Designing an antibody against a plant cysteine proteinase inhibitor

A surface that mixes oily side chains with charges of both signs poses an awkward problem: a binder has to cover the hydrophobic parts without stranding a charge away from water. This site on a cysteine proteinase inhibitor from Pentapetalae is such a surface, and the binder is an antibody Fv.

Target sequence: MNPKTSSFVASSMIISALLQTSFLKFGRLVKVKEQVVAGVIYYLTFEAYDGGNTKVYEAKVWVKPWMNFKQLQEFKLSSVR

Starting heavy and light chains: VH: EVQLQQSGAELVKPGASVKLSCTASGFTFTYYYMHWVKQRPEQGLEWIGRIDTYDGYTKYDPKFQGKATITADTSSNTAYLQLSSLTSEDTAVYYCARDPLFAYWGQGTTLTVSS VL: DIVLTQSQKFMSTSVGDRVSVTCKASQNIGTNLAWYQQKPGQSPKALIYSANLLLSGVPDRFTGSGSGTDFTLTISNVQSEDLAEYFCQQTSPDTYTFGGGTKLEIK

Modelled complex:
Amino acid sequence: MNPKTSSFVASSMIISALLQTSFLKFGRLVKVKEQVVAGVIYYLTFEAYDGGNTKVYEAKVWVKPWMNFKQLQEFKLSSVR
Amino acid sequence: EVQLQQSGAELVKPGASVKLSCTASGFTFTYYYMHWVKQRPEQGLEWIGRIDTYDGYTKYDPKFQGKATITADTSSNTAYLQLSSLTSEDTAVYYCARDPLFAYWGQGTTLTVSS
Amino acid sequence: DIVLTQSQKFMSTSVGDRVSVTCKASQNIGTNLAWYQQKPGQSPKALIYSANLLLSGVPDRFTGSGSGTDFTLTISNVQSEDLAEYFCQQTSPDTYTFGGGTKLEIK
Repeated sequence: MNPKTSSFVASSMIISALLQTSFLKFGRLVKVKEQVVAGVIYYLTFEAYDGGNTKVYEAKVWVKPWMNFKQLQEFKLSSVR
Repeated sequence: EVQLQQSGAELVKPGASVKLSCTASGFTFTYYYMHWVKQRPEQGLEWIGRIDTYDGYTKYDPKFQGKATITADTSSNTAYLQLSSLTSEDTAVYYCARDPLFAYWGQGTTLTVSS
Repeated sequence: DIVLTQSQKFMSTSVGDRVSVTCKASQNIGTNLAWYQQKPGQSPKALIYSANLLLSGVPDRFTGSGSGTDFTLTISNVQSEDLAEYFCQQTSPDTYTFGGGTKLEIK
């Protein structure tokens, strides 16, 4: 699997999982940044619909795949709106 | 330090209206939705509604439409819950909560509706 | 509408134990389930989103599992500060729905 393709798949799956208990409907992935640590920290910028308008959100998720560990560190409306 | 400081307890008569407040500090107010939640011992937790603190867009549980009005004032970092036509069923503790990430809630405001 | 049932209203455990709080949905909700903690005299706070996504600041001895209709919050190595009521919650298009709660007592 192409590393870049795998990163986009992982990011989309993280957003989809994050939004399972959210009122937001996923629109599209706008930007992803990865930071290699003990695992990977994903800095995700994405569009979602809140029932009124499509808005831009930012989330920060730390993943340790070898432990099946995911931690949501930040999730907010984007400052760029 | 994230804090949500709610207004004090209210004792009101049936038929009146009341406006509860929730003042935020320690974070950028407009980056989060503010929610209101009602808690009664026998009915548990009930979601009332939310507001996007930046553009004022609101969404309400259908049970609270016409009962509740949620507003926000970005100059004071304060969200408000107004309840109208009060009845004994409105007697409860009311919480504000920050979303996304409901890790932070206000301390709750006790409303008592008594004839 | 979806009903969330927490069949155990009260549970008792000891420091160092492992305890599981359960929540059953009236229909398949995938992983659309969050867990909340409310300590005595305090407001609720979220612990876990989307069945198993831990929020920052929550000890990793808290884990969530399940999908579909049956969900579990597991607390490993229980501590005295875990004395609380635990609620499950799911998000519908028009509202949020909460379970009735499980009060965890620490002996």

All structures and outcomes here are computed predictions, not measurements, and real binding may differ. Residues are numbered sequentially along each chain, not by an antibody scheme.

At the start, the heavy chain lies against target D50, K55 and the stretch from E74 to R81. The light chain covers the regions around target L18 and L72, and both chains reach target F23. Each variant is made from, and compared with, the best design so far, called the current lead.

1. The first mutation is D to H at heavy position 52, in CDR-H2, where the aspartate forms salt bridges with target K55 and R81 but sits near the like-charged target D50. The modelled interface deteriorates. Histidine only grazes target D50 and K55, so losing the salt bridges probably costs more than relieving the repulsion saves.

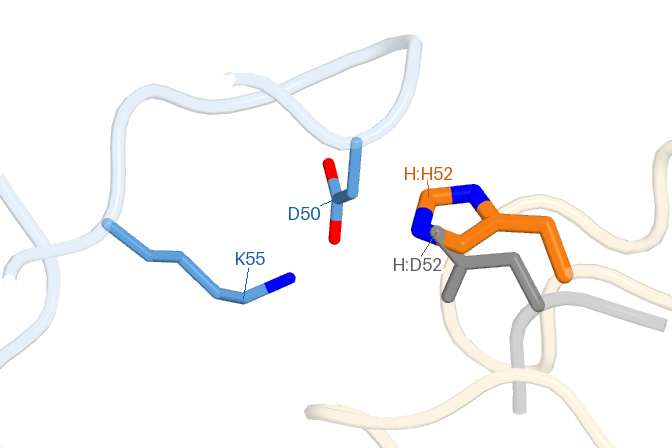
D to H at heavy 52 near target D50 and K55, with the old binder overlaid on the new pose, the old side chain gray, the new orange and the target blue. Each close-up shows one of several predicted models, with close polar atoms joined by dashes; a bond that most other predictions lack is treated as absent in the text.

2. This variant combines Y to K at heavy position 54, Y to E at heavy 57, S to R at light 50 and L to I at light 53. The tyrosines touch target R81 and D50 through G52, the serine bonds to the backbone of target A17 and L18, and the leucine meets target L18 and K70 through L72. The modelled interface deteriorates sharply. No reliable pose emerges, so the damage cannot be traced to any one mutation.

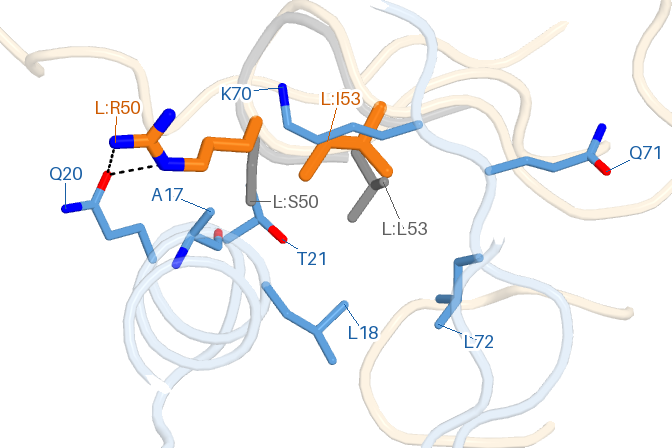
S to R at light 50 and L to I at light 53, near target A17, L18 and K70 through L72.

3. In CDR-L3, T to P at light position 91 replaces a threonine that lies against target T21, S22 and F23 and hydrogen-bonds to the T21 backbone. A large deterioration of the modelled interface follows. Proline still touches target T21 and S22 but loses the bond and F23, while light Y96 picks up that ring. Proline's constrained backbone may also distort the loop.

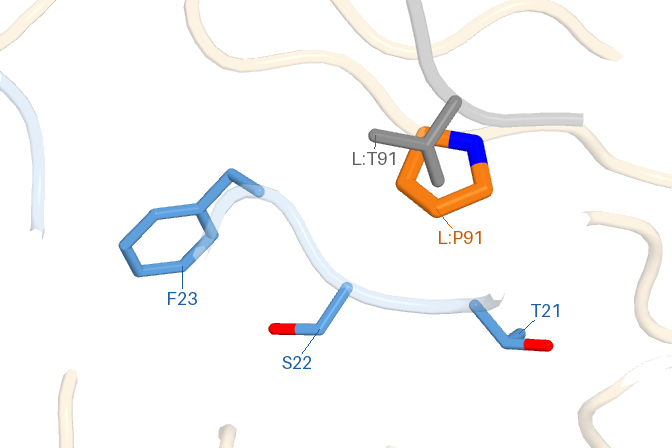
T to P at light 91, beside target T21, S22 and F23.

4. Y to F at heavy position 31, Y to I at heavy 33 and D to Y at heavy 52 come with Y to D at light 49. Heavy Y31 touches target K76, L77 and S79, heavy Y33 bonds to target D50 and Y57, heavy D52 pairs with target K55 and R81, and light Y49 rests on target L72. The modelled interface deteriorates badly, and the antibody cannot be placed with confidence. Removing polar partners and aromatic surface together may be too much.

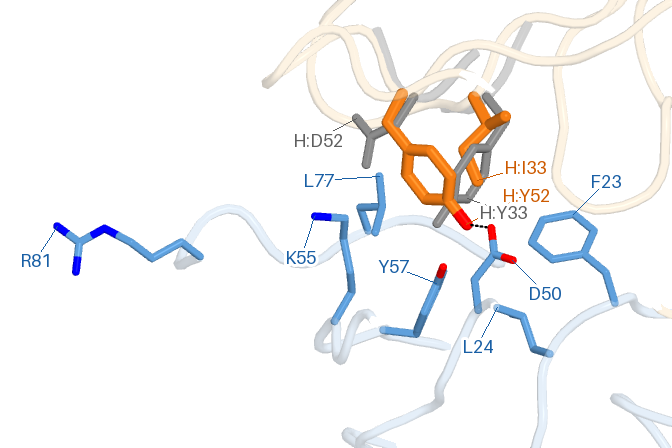
D to Y at heavy 52 and Y to I at heavy 33, near target F23, D50, K55 and Y57.

5. Next come T to D at heavy position 30 and Y to H at heavy 54, both contacting target R81, with L to Q at light 55 and Y to W at light 96. Light L55 brushes target Q71 and L72, and light Y96 brushes target F23. The modelled interface deteriorates greatly. Both heavy positions keep target R81, the glutamine gains a backbone hydrogen bond with target Q71, and the tryptophan meets target S22 and F23. Other light-chain contacts with target L18, T21 and S22 slip, but this mixed picture identifies no clear cause.

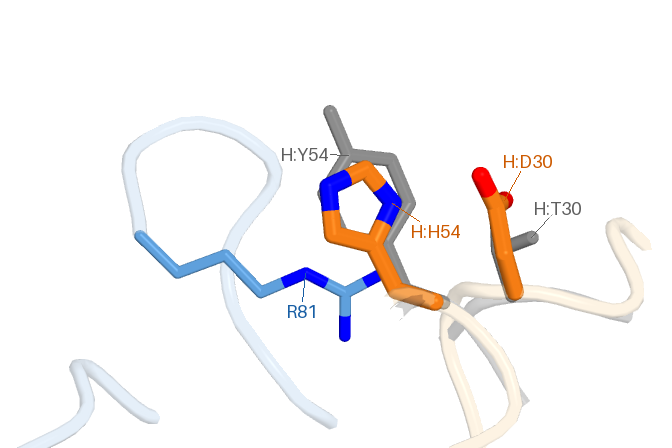
T to D at heavy 30 and Y to H at heavy 54, with target R81.

6. D to R at heavy position 52 joins N to F at light 32, L to E at light 33 and Y to D at light 49. The aspartate pairs with target K55 and R81, the asparagine touches target Q20 and T21, the leucine skims target T21, and the tyrosine meets target L72. Deterioration of the modelled interface is severe, leaving no trustworthy pose. Arginine facing positive charges is a plausible problem, as is glutamate at a normally inward-facing position, but neither is isolated.

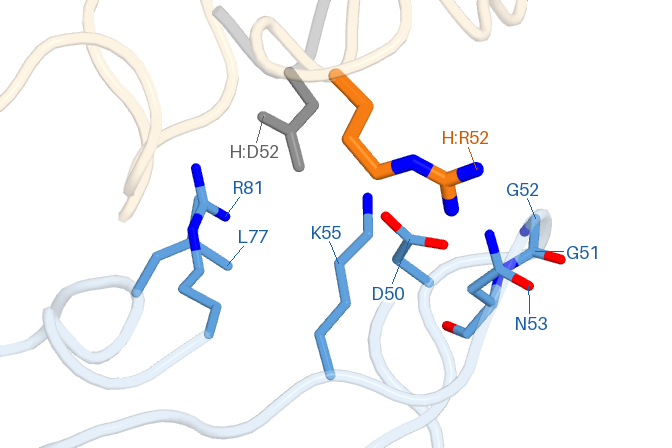
D to R at heavy 52, overlaid on the earlier design's pose near target D50, K55 and R81.

7. A to T at light position 34 enlarges a CDR-L1 residue that just reaches target T21. The modelled interface deteriorates. Threonine makes no consistent target contact, light Y49 gains target L18 and T21, and light L53 loses target Q71 and L72. The branched side chain may nudge its neighbours into a poorer arrangement.

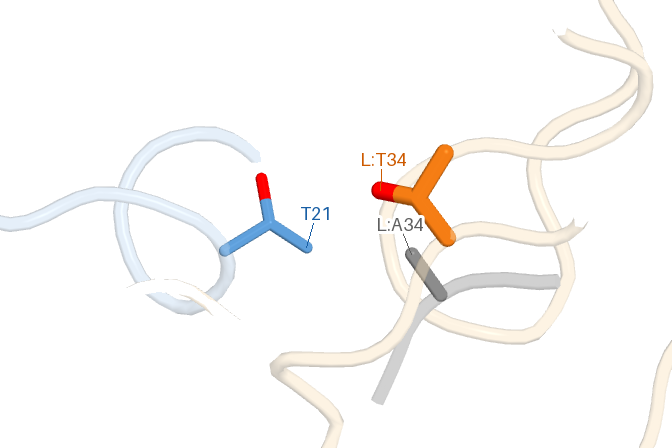
A to T at light 34, with target T21.

8. Here Y to F at heavy position 33 accompanies L to T at light 55, S to D at light 56 and T to V at light 91. The tyrosine touches target F23 and L77 and bonds to target D50 and Y57. Light L55 and S56 lie along target Q71 through Q73, and light T91 against target T21 through F23. The modelled interface improves, and this variant becomes the current lead. Phenylalanine retains target F23 and D50, and valine retains target T21 and S22, both without their predecessors' hydrogen bonds. Light T55 adds a backbone bond with target Q71, and light D56 keeps the one with target L72. Heavy P100 and L101 gain target L24 and L18, respectively. Better hydrophobic packing may explain the gain, though no single mutation can claim it.

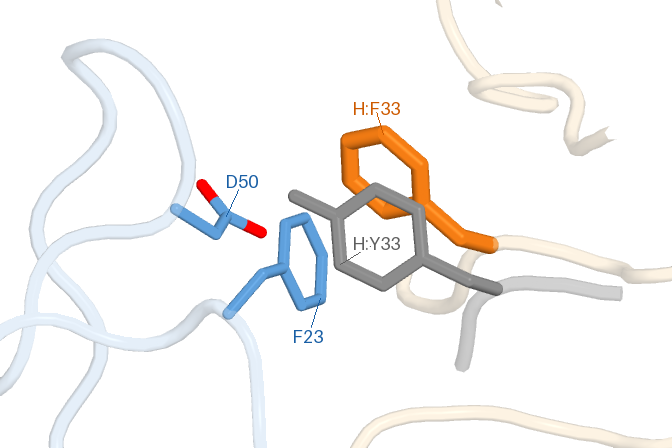
Y to F at heavy 33 near target F23 and D50, with the old binder overlaid on the new pose.

9. R to Y at heavy position 50 swaps out a CDR-H2 arginine that leans on target F23. The modelled interface deteriorates steeply. Tyrosine touches the same ring, so the contacts do not explain the result. Possibly the positive charge matters with target D50 nearby.

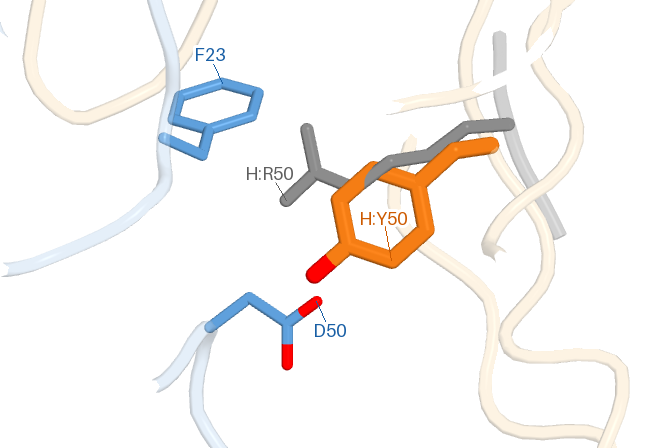
R to Y at heavy 50, with target F23 and D50.

10. Three reversions, F to Y at heavy position 33, D to S at light 56 and V to T at light 91, come with D to N at heavy 99. In the current lead, heavy F33 touches target F23 and D50, light D56 target L72 and Q73, light V91 target T21 and S22, and heavy D99 target F23. The modelled interface deteriorates markedly. The restored tyrosine and threonine regain hydrogen bonds to target D50 and T21, but the asparagine has no stable partner and heavy R50 leaves target F23. This variant alone cannot separate the causes.

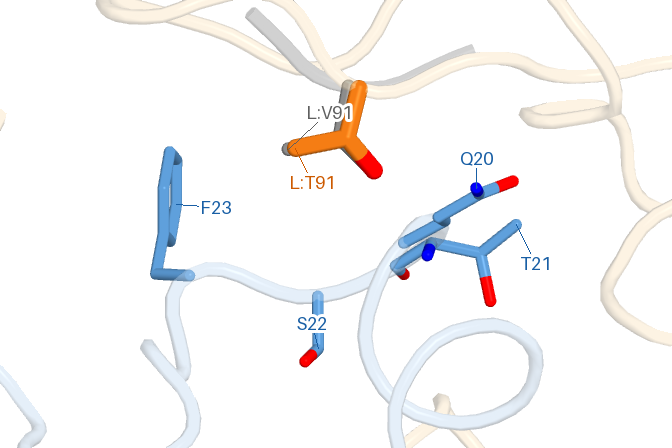
V to T at light 91, beside target Q20 through F23.

11. D to S at light position 56 is now made alone, replacing a CDR-L2 aspartate that touches target Q73 and pairs backbone to backbone with target L72. The modelled interface improves, and the serine is carried forward in the current lead. It keeps those contacts and adds a hydrogen bond to the target Q73 backbone, while light Y49 gains target L18 and light L53 loses target L72. A hydroxyl can donate a hydrogen bond where a carboxylate cannot, which probably suits this strand edge.

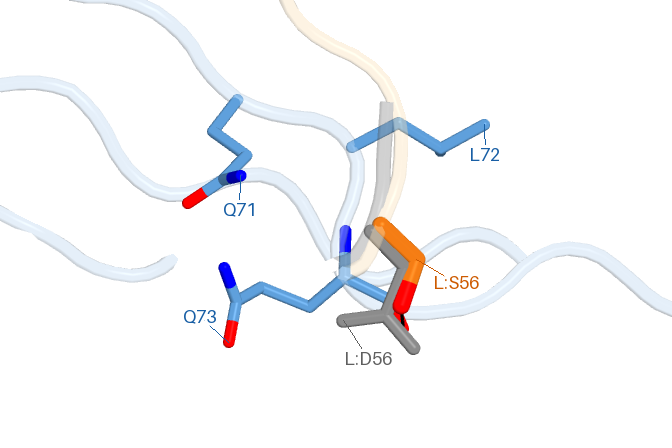
D to S at light 56, along target Q71, L72 and Q73.

12. D to N at heavy position 99, on its own, neutralizes a CDR-H3 aspartate that now sits close to the negative target D50. The modelled interface deteriorates sharply. Asparagine merely skims target F75, and heavy Y31 and Y32 rearrange around target L77. Despite the apparent repulsion, the aspartate may help organize the heavy-chain loops. This mutation could also account for the outcome of variant 10.

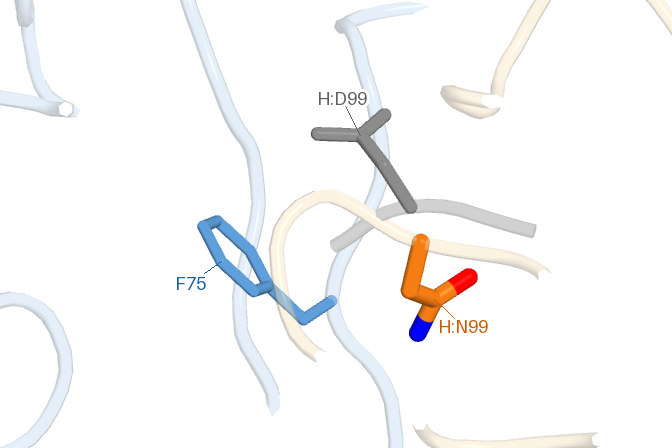
D to N at heavy 99 near target F75, with the old binder overlaid on the new pose.

13. L to I at light position 53 reshapes a CDR-L2 side chain nestled against target L18, K70 and Q71. The result is a deterioration of the modelled interface. Isoleucine keeps these partners and adds target A17, but heavy W47 and K59 lose target F23, and heavy R50 loses its salt bridge with target D50. Branching closer to the backbone may shift how the whole antibody sits.

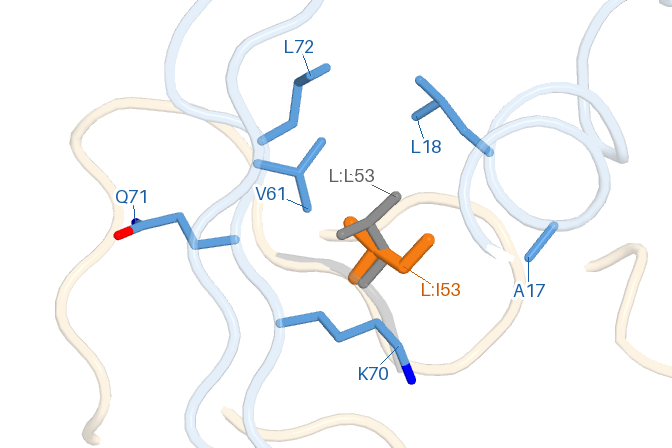
L to I at light 53, among target A17, L18, K70 and Q71.

14. Next door, L to R at light position 54 changes a residue that touches target Q71 and pairs with the backbones of target K70 and L72. The modelled interface deteriorates greatly. Arginine keeps only the bond to target L72, and light S50, N52 and S56 lose hydrogen bonds too. Leucine likely holds CDR-L2 in the shape that backbone pairing requires.

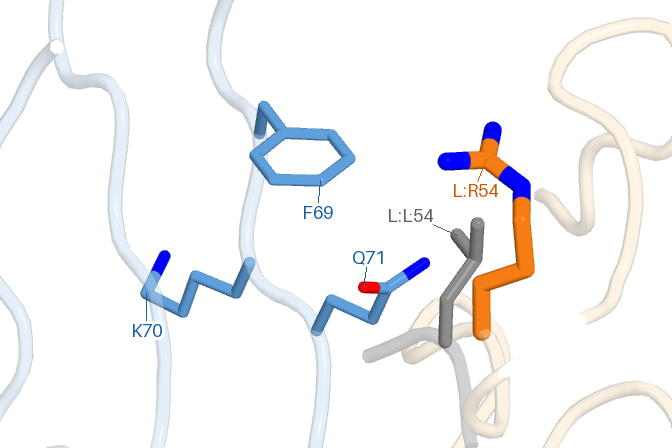
L to R at light 54, with target F69, K70 and Q71.

15. L to R at light position 53 puts a positive charge in place of the leucine contacting target L18, K70 and Q71. The modelled interface deteriorates by a wide margin. Arginine reaches target A17 and K70 but gives up L18 and Q71. Lost hydrophobic contact and repulsion from the target lysine probably both contribute.

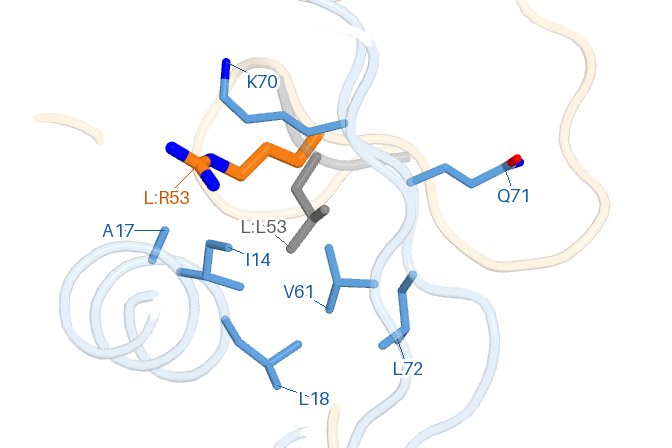
L to R at light 53, among target A17, L18, K70 and Q71.

16. This variant carries Y to Q at heavy position 31, N to T at light 32, L to D at light 53 and T to W at light 95. The tyrosine contacts target K55 and L77, the asparagine target Q20, and the leucine target L18, K70 and Q71, while the threonine grazes target F23. The modelled interface deteriorates severely. Glutamine keeps only target L77, light T32 makes glancing contact, and tryptophan finds no lasting partner. Aspartate forms a salt bridge with target K70 but loses target L18, suggesting that charge pairing does not replace the lost packing, though any of the mutations may be responsible.

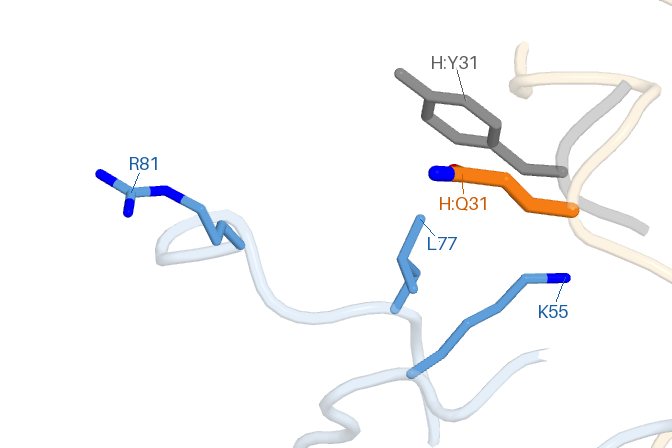
Y to Q at heavy 31, with target K55, L77 and R81.

17. P to W at light position 93 replaces a CDR-L3 proline that scarcely reaches target F23. A large deterioration of the modelled interface results. Tryptophan adds no firmer contact, while heavy W47 and K59 lose target F23, heavy F33 gains it, and the salt bridge from heavy R50 to target D50 disappears. Proline may set a loop shape that supports the neighbouring heavy chain.

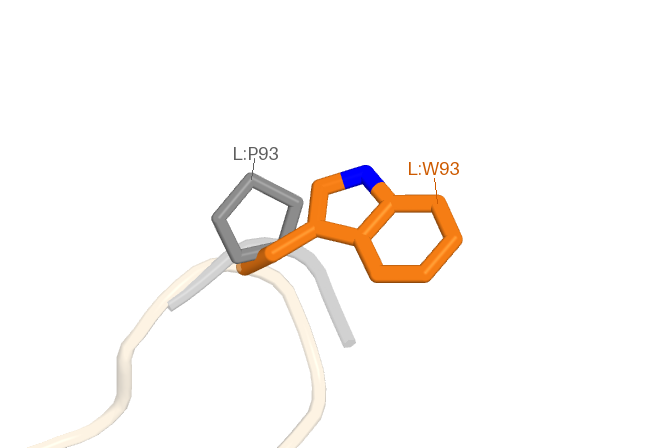
P to W at light 93, with no target residue close enough to draw.

The best design overall is variant 11, whose confidently modelled interface improves greatly on the start. It carries Y to F at heavy position 33, L to T at light 55 and T to V at light 91.

Final sequences: VH: EVQLQQSGAELVKPGASVKLSCTASGFTFTYYFMHWVKQRPEQGLEWIGRIDTYDGYTKYDPKFQGKATITADTSSNTAYLQLSSLTSEDTAVYYCARDPLFAYWGQGTTLTVSS VL: DIVLTQSQKFMSTSVGDRVSVTCKASQNIGTNLAWYQQKPGQSPKALIYSANLLTSGVPDRFTGSGSGTDFTLTISNVQSEDLAEYFCQQVSPDTYTFGGGTKLEIK

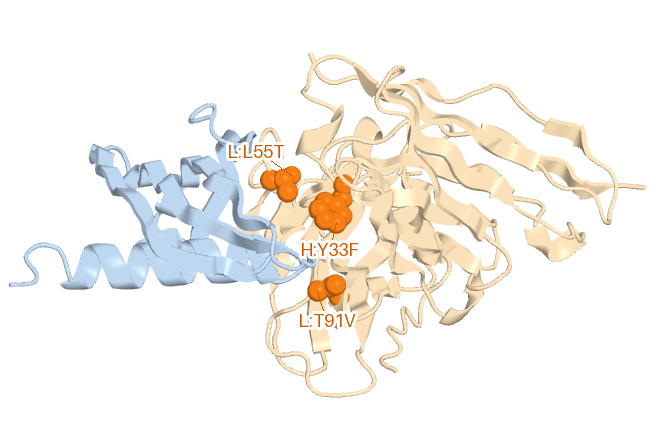
The final complex, with the target pale blue, the binder pale orange and side chains that differ from the start as orange spheres.

The predictions favor a binder that covers this target's hydrophobic residues and pairs with its exposed backbone. Heavy W47, R50 and K59 and light V91 and Y96 gather around target F23, while nonpolar heavy P100 and L101 cover target L18, L24 and F75. Light positions 54 to 56 hydrogen-bond along target K70 through Q73, with leucine preferred to arginine at 54 and serine to aspartate at 56. Light 53 does best as leucine against target L18, where even isoleucine falls short. Heavy F33, light T55 and light V91 are supported only as a group.

Near target D50, the predictions favor keeping arginine at heavy 50 and aspartate at heavy 52 and 99, even where a like charge looks unwelcome. They disfavor arginine at light 53 or 54, proline at light 91, and bulkier replacements for light A34 or P93, where side chains with little target contact appear to position the residues that carry the interface.